Minibinder design against CutA

The target is the divalent cation tolerance protein CutA from the Terrabacteria group.

Target sequence: MEERDCLVALVTTPGADAESMAERIVESGLAACANIIPGVQSIYRWQGTVERAKEAMLILKTVGSALEPLNDLLREIHPYEVFELVALPISGGNPAYLNWIASSVSAGRQPD

Starting binder sequence: SSEEELLRAIRRYAEEMQRNDPRLTERGRAFYAIILEAIDNGETVDEIAARIANANFRGMTAEEILRMLYRMAEEAQ

Here is the predicted structure of the unmutated complex.
Amino acid sequence: MEERDCLVALVTTPGADAESMAERIVESGLAACANIIPGVQSIYRWQGTVERAKEAMLILKTVGSALEPLNDLLREIHPYEVFELVALPISGGNPAYLNWIASSVSAGRQPD
Amino acid sequence: SSEEELLRAIRRYAEEMQRNDPRLTERGRAFYAIILEAIDNGETVDEIAARIANANFRGMTAEEILRMLYRMAEEAQ
């Protein structure tokens, strides 16, 4: 059941920030993997106005216990006050891959 | 020169972010403002990266900031 705590976490960021942010997240042990999808067009409402931005999407493979430390790291390095960090449960998959996620995330295994 | 072209692209990116992205925190805006000020002062890309790293802004190393500056230039195309 511990493998069932695996999550996909989605983070959007300005494109120039994506690589350094992904590296910091993985180096910190807060995700096993970060995929970077460039060229994301975002359309969103902000304070009553519909806005547009070009961004990149980070797709993170991690675990539930890493979400709070990940949010803390992003609060430190993300350029946005209200940044996108949302998590989706992984309902199933290749067991070897899911085990690899769980074994690779250090912050989720030993909370300090 | 290629340095001047790089800095012009970096400037375009930073100006666009400050002008058109309403989500930036004061810290986020300050980051781009420092870059713009350094360019106005005649600093090179390496000097800008070192200055931001020495200020411990975002907890980034000079190498991380330098890579980000090059990505800013690419995004400004």
């Amino acid at each position: 059941m511990e493998e069932r705590d695996c999550l996909v976490a989605l983070v959007t960021t300005p494109g120039a920030d994506a690589e350094s942010m992904a590296e910091r997240i993985v180096e910190s042990g807060l995700a096993a993997c970060a995929n970077i999808i460039p060229g994301v067009q975002s359309i969103y409402r902000w304070q009553g106005t519909v806005e547009r931005a070009k961004e990149a999407m980070l797709i993170l493979k991690t675990v539930g216990s890493a979400l709070e430390p990940l949010n803390d790291l992003l609060r430190e390095i993300h350029p946005y006050e209200v940044f996108e960090l949302v998590a989706l449960p992984i309902s199933g998959g290749n067991p070897a891959y899911l085990n690899w996620i769980a074994s690779s995330v250090s912050a989720g295994r030993q909370p300090d | 020169s290629s340095e001047e072209e790089l800095l012009r692209a970096i400037r375009r990116y930073a100006e666009e972010m400050q002008r058109n992205d309403p989500r930036l925190t004061e810290r986020g805006r300050a980051f781009y403002a420092i870059i713009l000020e350094a360019i106005d002062n005649g600093e090179t890309v390496d000097e800008i990266a070192a200055r931001i790293a020495n200020a411990n802004f975002r907890g980034m190393t000079a190498e991380e900031i330098l890579r980000m500056l090059y990505r800013m230039a690419e995004e400004a195309q």

All structures and binding effects described here are predicted, and none has been measured.

The first variant makes the replacements Tyr13→Lys and Glu75→Asn in the binder's first and last helices, and is disfavored by the calculation. Neither it nor the starting design has a reliable placement on the target, so contacts offer no explanation.

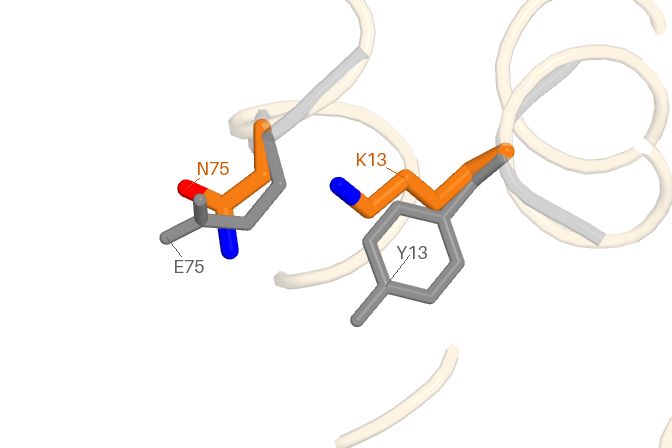
Tyr13→Lys and Glu75→Asn, with the old binder laid onto the new pose and no target residue near enough to draw; close-ups show old side chains in gray, new ones in orange and target residues in blue. Dashes in these pictures mark polar contacts in a single prediction; some don't hold up in repeat predictions, and the text doesn't count them.

With the loop replacements Arg23→Met and Arg58→Leu, predicted affinity decreases. Both trade a positive charge for a hydrophobic side chain, but the binding mode remains uncertain.

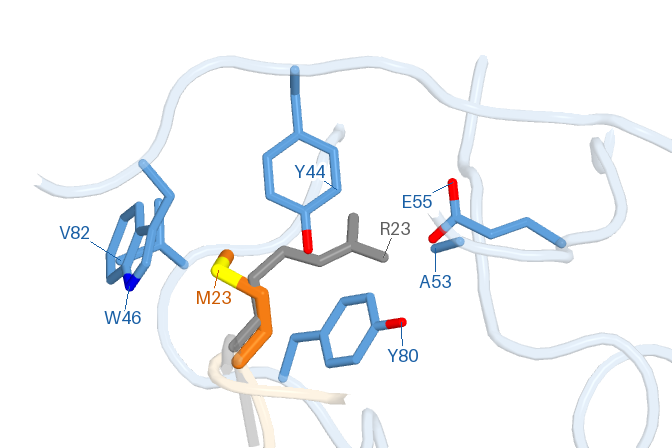
Arg23→Met with target Tyr44, Trp46, Glu55 and Tyr80.

Met17→Phe and Glu75→Pro make the binder less likely to bind, by the model. Proline generally destabilizes helices, though with no dependable pose the cause is open. The starting design remains the current lead.

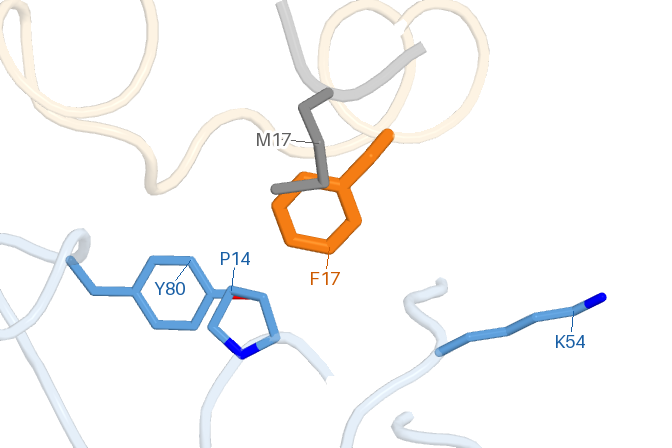
Met17→Phe with target Pro14, Lys54 and Tyr80.

The loop replacement Asp21→Glu is strongly favored by the calculation and becomes the current lead. The binder now settles into a defined position, with Glu21 against target Tyr80. The charge is unchanged, so the extra methylene's reach probably matters.

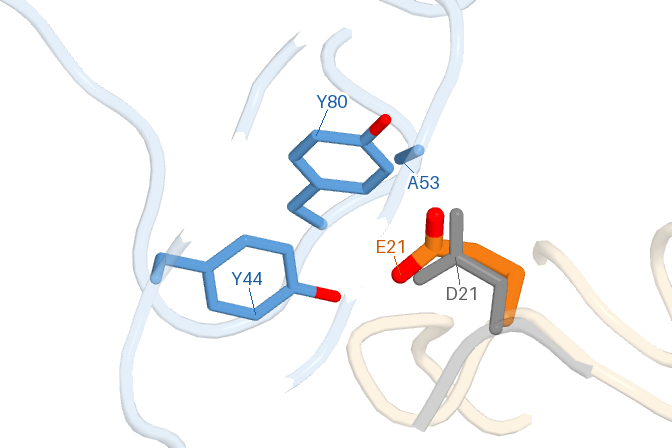
Asp21→Glu with target Tyr44, Ala53 and Tyr80.

Combining Glu21→Val with Arg23→Asp sharply decreases predicted affinity, and the defined pose is lost. In the current lead, binder Arg23 lies against target Tyr44, Trp46 and Tyr80, hydrogen-bonds to both tyrosines and forms a salt bridge with Glu55. A short, acidic aspartate would suit this aromatic, negatively charged site poorly, although the loss of Glu21 may also contribute.

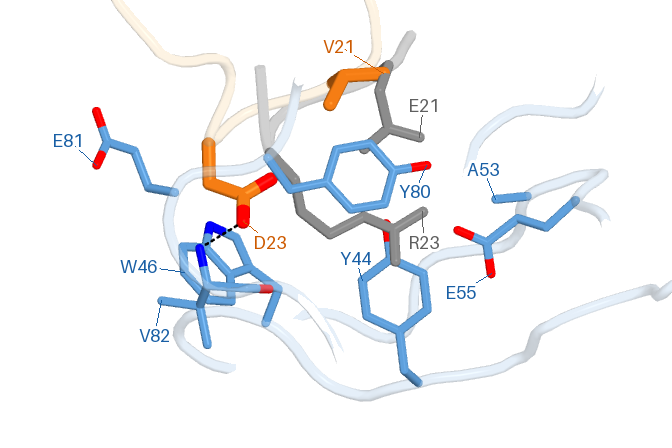
Arg23→Asp and Glu21→Val with target Tyr44, Trp46, Glu55 and Tyr80.

Leu24→Ala leaves the binder much less likely to bind, by the model. Leucine rests on target Pro79, and with alanine no reliable complex emerges. This hydrophobic contact seems to need more than a methyl group.

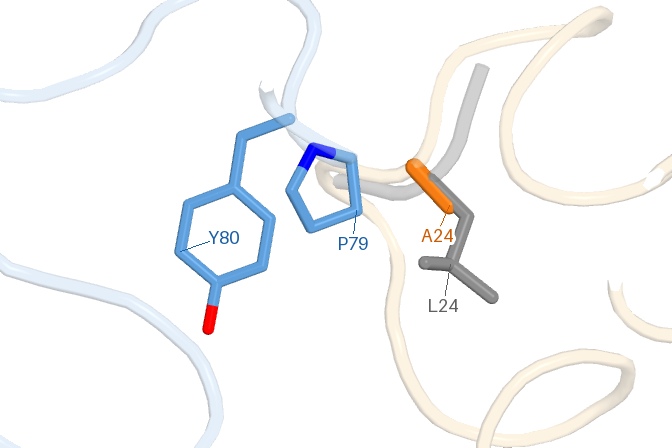
Leu24→Ala with target Pro79 and Tyr80.

For Tyr13→Phe, predicted affinity decreases. Either ring contacts target Ala16, while elsewhere binder Thr25 loses touch with target Tyr80. The contacts do not show why the hydroxyl should matter.

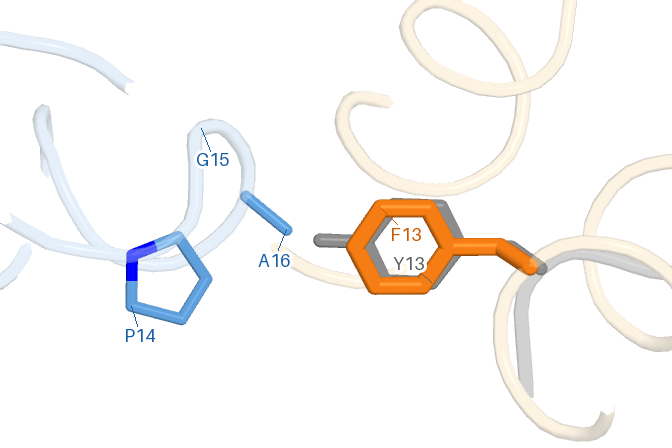
Tyr13→Phe with target Pro14, Gly15 and Ala16.

The pair Glu21→Asp and Glu64→Gly is strongly disfavored by the calculation. The placement becomes uncertain again, as in the earlier designs with Asp21. Glycine removes a charge that sat close to the like-charged target Glu23 and Glu27, but it may also loosen the last helix.

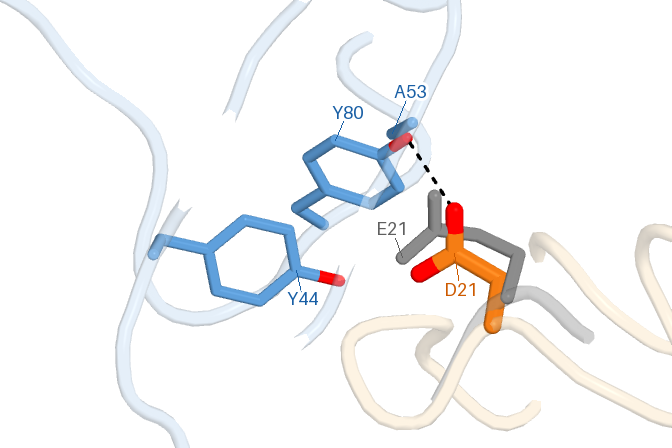
Glu21→Asp with target Tyr44, Ala53 and Tyr80.

A variant with Gly59→Asn and Met68→Ile is more likely to bind, by the model, and becomes the current lead. Asn59, in a loop, keeps the backbone hydrogen bond to target Arg24 and adds a hydrogen bond to Glu76. Ile68, in the last helix, retains target Ala16 and Asp17 and also reaches Ser20. Nearby, binder Arg58 meets target Pro79, binder Arg67 meets target Glu19, and binder Glu64 gains a backbone hydrogen bond to target Ser20 while moving clear of target Glu27. This region appears to fit more closely, through either replacement or both.

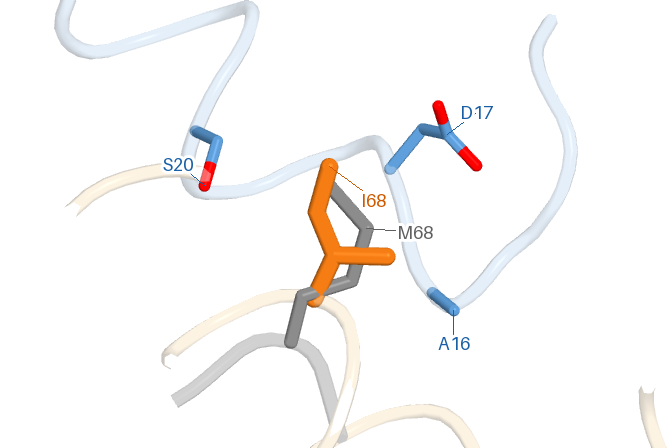
Met68→Ile with target Ala16, Asp17 and Ser20.

Predicted affinity falls steeply with Glu21→Val and Asn59→Gln. Valine still touches target Tyr80, and glutamine keeps asparagine's bonds. The losses lie elsewhere: binder Arg23 no longer hydrogen-bonds to target Tyr80, and binder Glu64 and Arg67 let go of target Ser20 and Glu19. The binder may have shifted slightly.

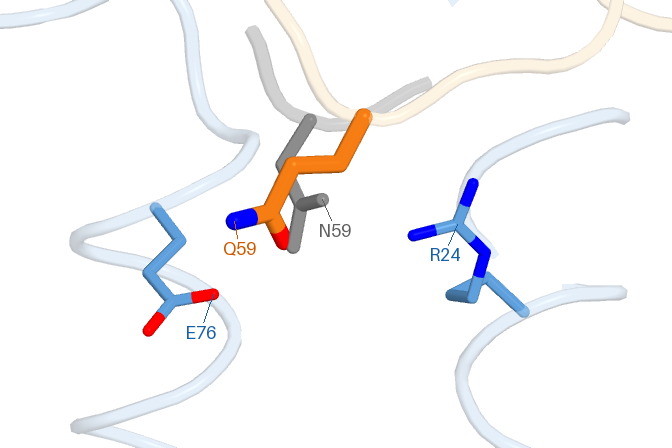
Asn59→Gln with target Arg24 and Glu76.

Thr25→Ser together with Glu47→Gln greatly increases predicted affinity, and both pass into the current lead. Serine keeps the loop's backbone pairing with target Pro79 and its contact with Glu81, gives up Tyr80, and adds a hydrogen bond to the Pro79 backbone. Binder Glu75 also gains a bond to the target Ala16 backbone. The smaller side chain may position its hydroxyl better. Position 47, in the third helix, makes no lasting target contact in either form, but an indirect effect cannot be excluded.

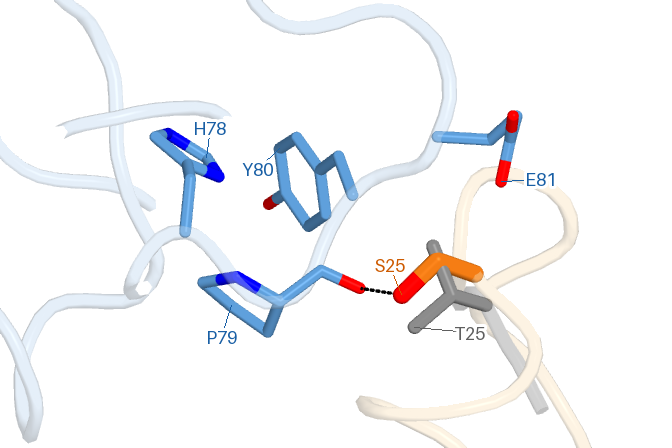
Thr25→Ser with target His78, Pro79, Tyr80 and Glu81.

The calculation strongly disfavors Arg58→Trp with Ile68→Val. Arg58 forms a salt bridge with target Asp17, hydrogen-bonds to the Ile77 backbone and lies along Ile77 and Pro79, whereas uncharged tryptophan only grazes Glu76 and Ile77. The shorter valine retains target Ala16 alone. Binder Tyr13 gains a bond to the Ala16 backbone, but binder Glu64, Arg67 and Glu75 each lose an interaction, suggesting that the last helix sits less snugly.

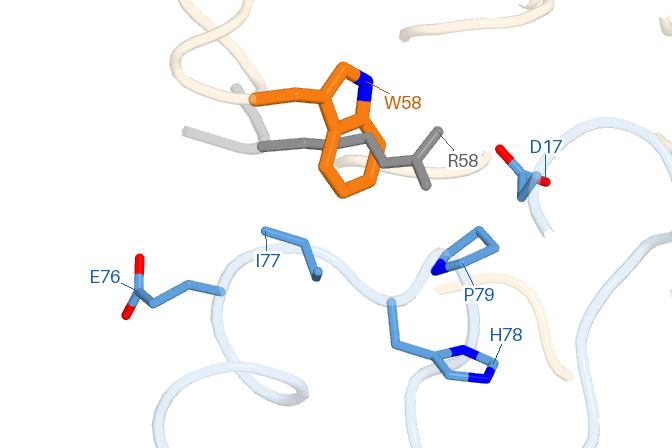
Arg58→Trp with target Asp17, Glu76, Ile77 and Pro79.

With Arg23→Val and Arg27→Asn, the binder is far less likely to bind, by the model. Val23 keeps the aromatic contacts and the backbone pairing with target Glu81, but cannot supply the tyrosine hydrogen bonds or the Glu55 salt bridge. Asn27, in the second helix, loses arginine's bond to the target Arg75 backbone. Binder Glu21 also loses its Tyr80 contact and a hydrogen bond to target Tyr44, and binder Pro22 leaves target Glu51. Nonpolar contact alone seems insufficient to hold this loop.

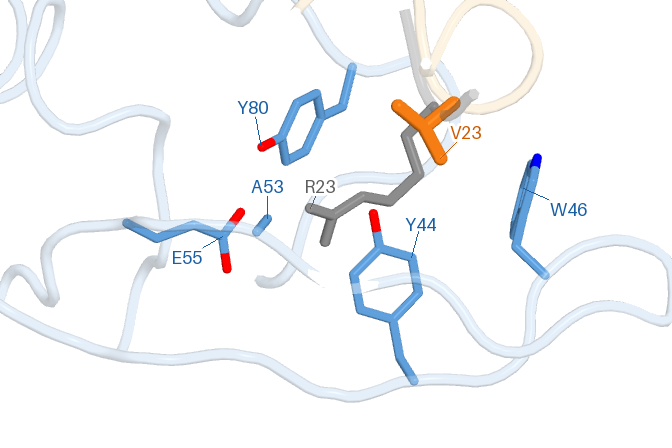
Arg23→Val with target Tyr44, Trp46, Glu55 and Tyr80.

Leu24→His and Glu64→Arg bring a large decrease in predicted affinity. Histidine touches target Tyr80 as well as Pro79, but is more polar than leucine. Arg64 pairs with target Glu27 at the cost of glutamate's salt bridge to target Arg24 and its bond to Ser20. Binder Arg67 and Ile68 also lose contact with target Glu19 and Asp17, respectively. Placing a positive charge against target Arg24 may unsettle the helix, though histidine could share the responsibility.

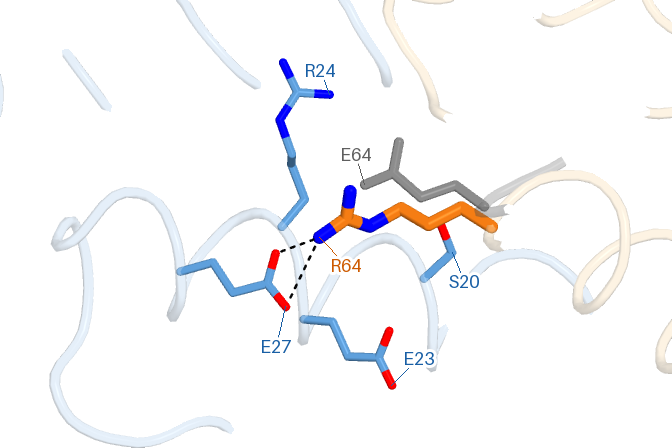
Glu64→Arg with target Ser20, Glu23, Arg24 and Glu27.

The variant carrying Arg23→Tyr and Arg58→Asn is heavily disfavored by the calculation. Like valine, Tyr23 contacts the target's aromatic cluster without arginine's side-chain hydrogen bonds or salt bridge. Asn58 touches target Glu76 and Ile77 and makes a backbone bond to target Arg24, but loses Asp17 and Pro79. Binder Glu21, Glu64 and Arg67 also shed interactions. Both sites appear to prefer a long, positive side chain.

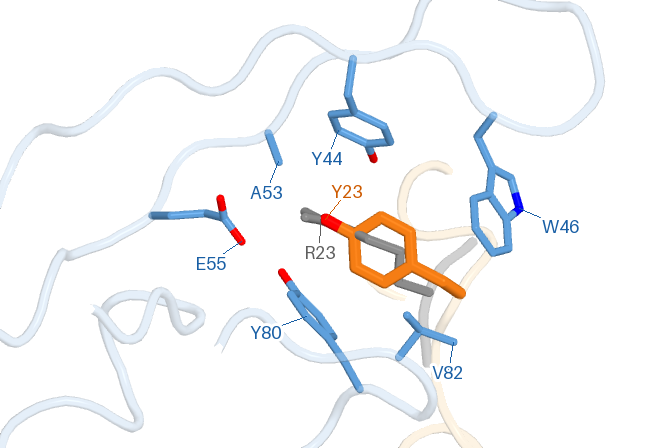
Arg23→Tyr with target Tyr44, Trp46, Glu55 and Tyr80.

Ala33→Glu leaves predicted affinity essentially unchanged, and is not carried forward. Neither residue at this second-helix position maintains contact with the target.

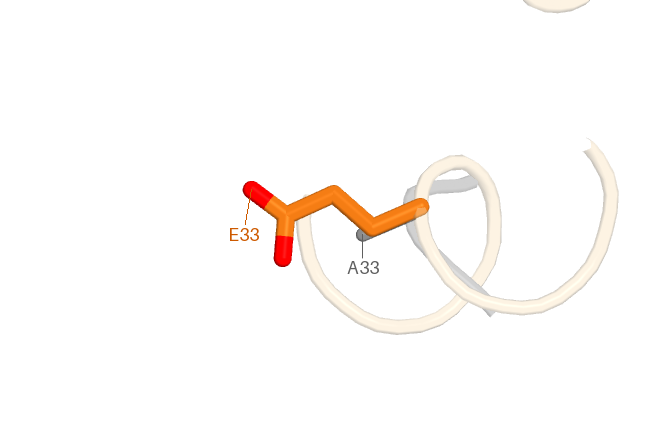
Ala33→Glu, with no target residue near enough to draw.

The best design overall carries Asp21→Glu, Thr25→Ser, Glu47→Gln, Gly59→Asn and Met68→Ile. By the model, it is far more likely to bind than the starting design, and its interface is well defined.

Final binder sequence: SSEEELLRAIRRYAEEMQRNEPRLSERGRAFYAIILEAIDNGETVDQIAARIANANFRNMTAEEILRILYRMAEEAQ

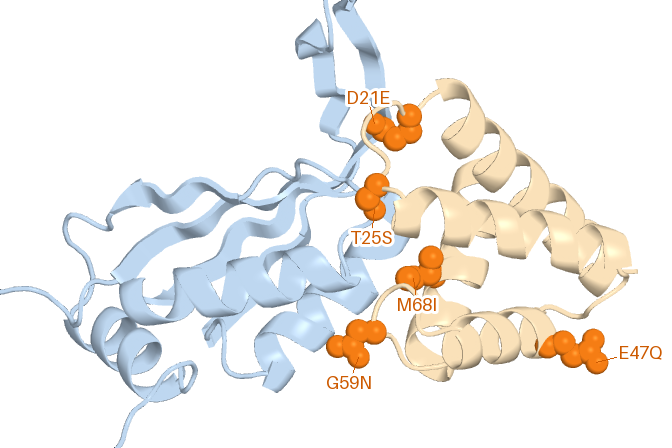
The final complex, with the target in pale blue, the binder in pale orange and side chains that differ from the start as orange spheres.

Against CutA, the predictions favor a binder loop running along the target's Pro79–Glu81 stretch and its Tyr44, Trp46 and Tyr80 rings. That loop does best with glutamate's length at 21, arginine at 23 to span the rings and reach target Glu55, a sizeable hydrophobic residue at 24 against target Pro79, and a small hydroxyl side chain at 25.

Across the rest of the interface, they favor binder Arg58 opposite target Asp17, Asn59 beside target Glu76, Glu64 opposite target Arg24, and Ile68 over target Ala16, Asp17 and Ser20. Binder Tyr13 and Arg27 provide further contacts.

The predictions argue against aspartate or valine at 21, alanine at 24, phenylalanine at 13, removing the arginines at 23 and 58, and reversing the charge at 64. The preferences for Glu21 over aspartate, Leu24 over alanine and Tyr13 over phenylalanine come from single replacements. The others rest on paired replacements and are less certain.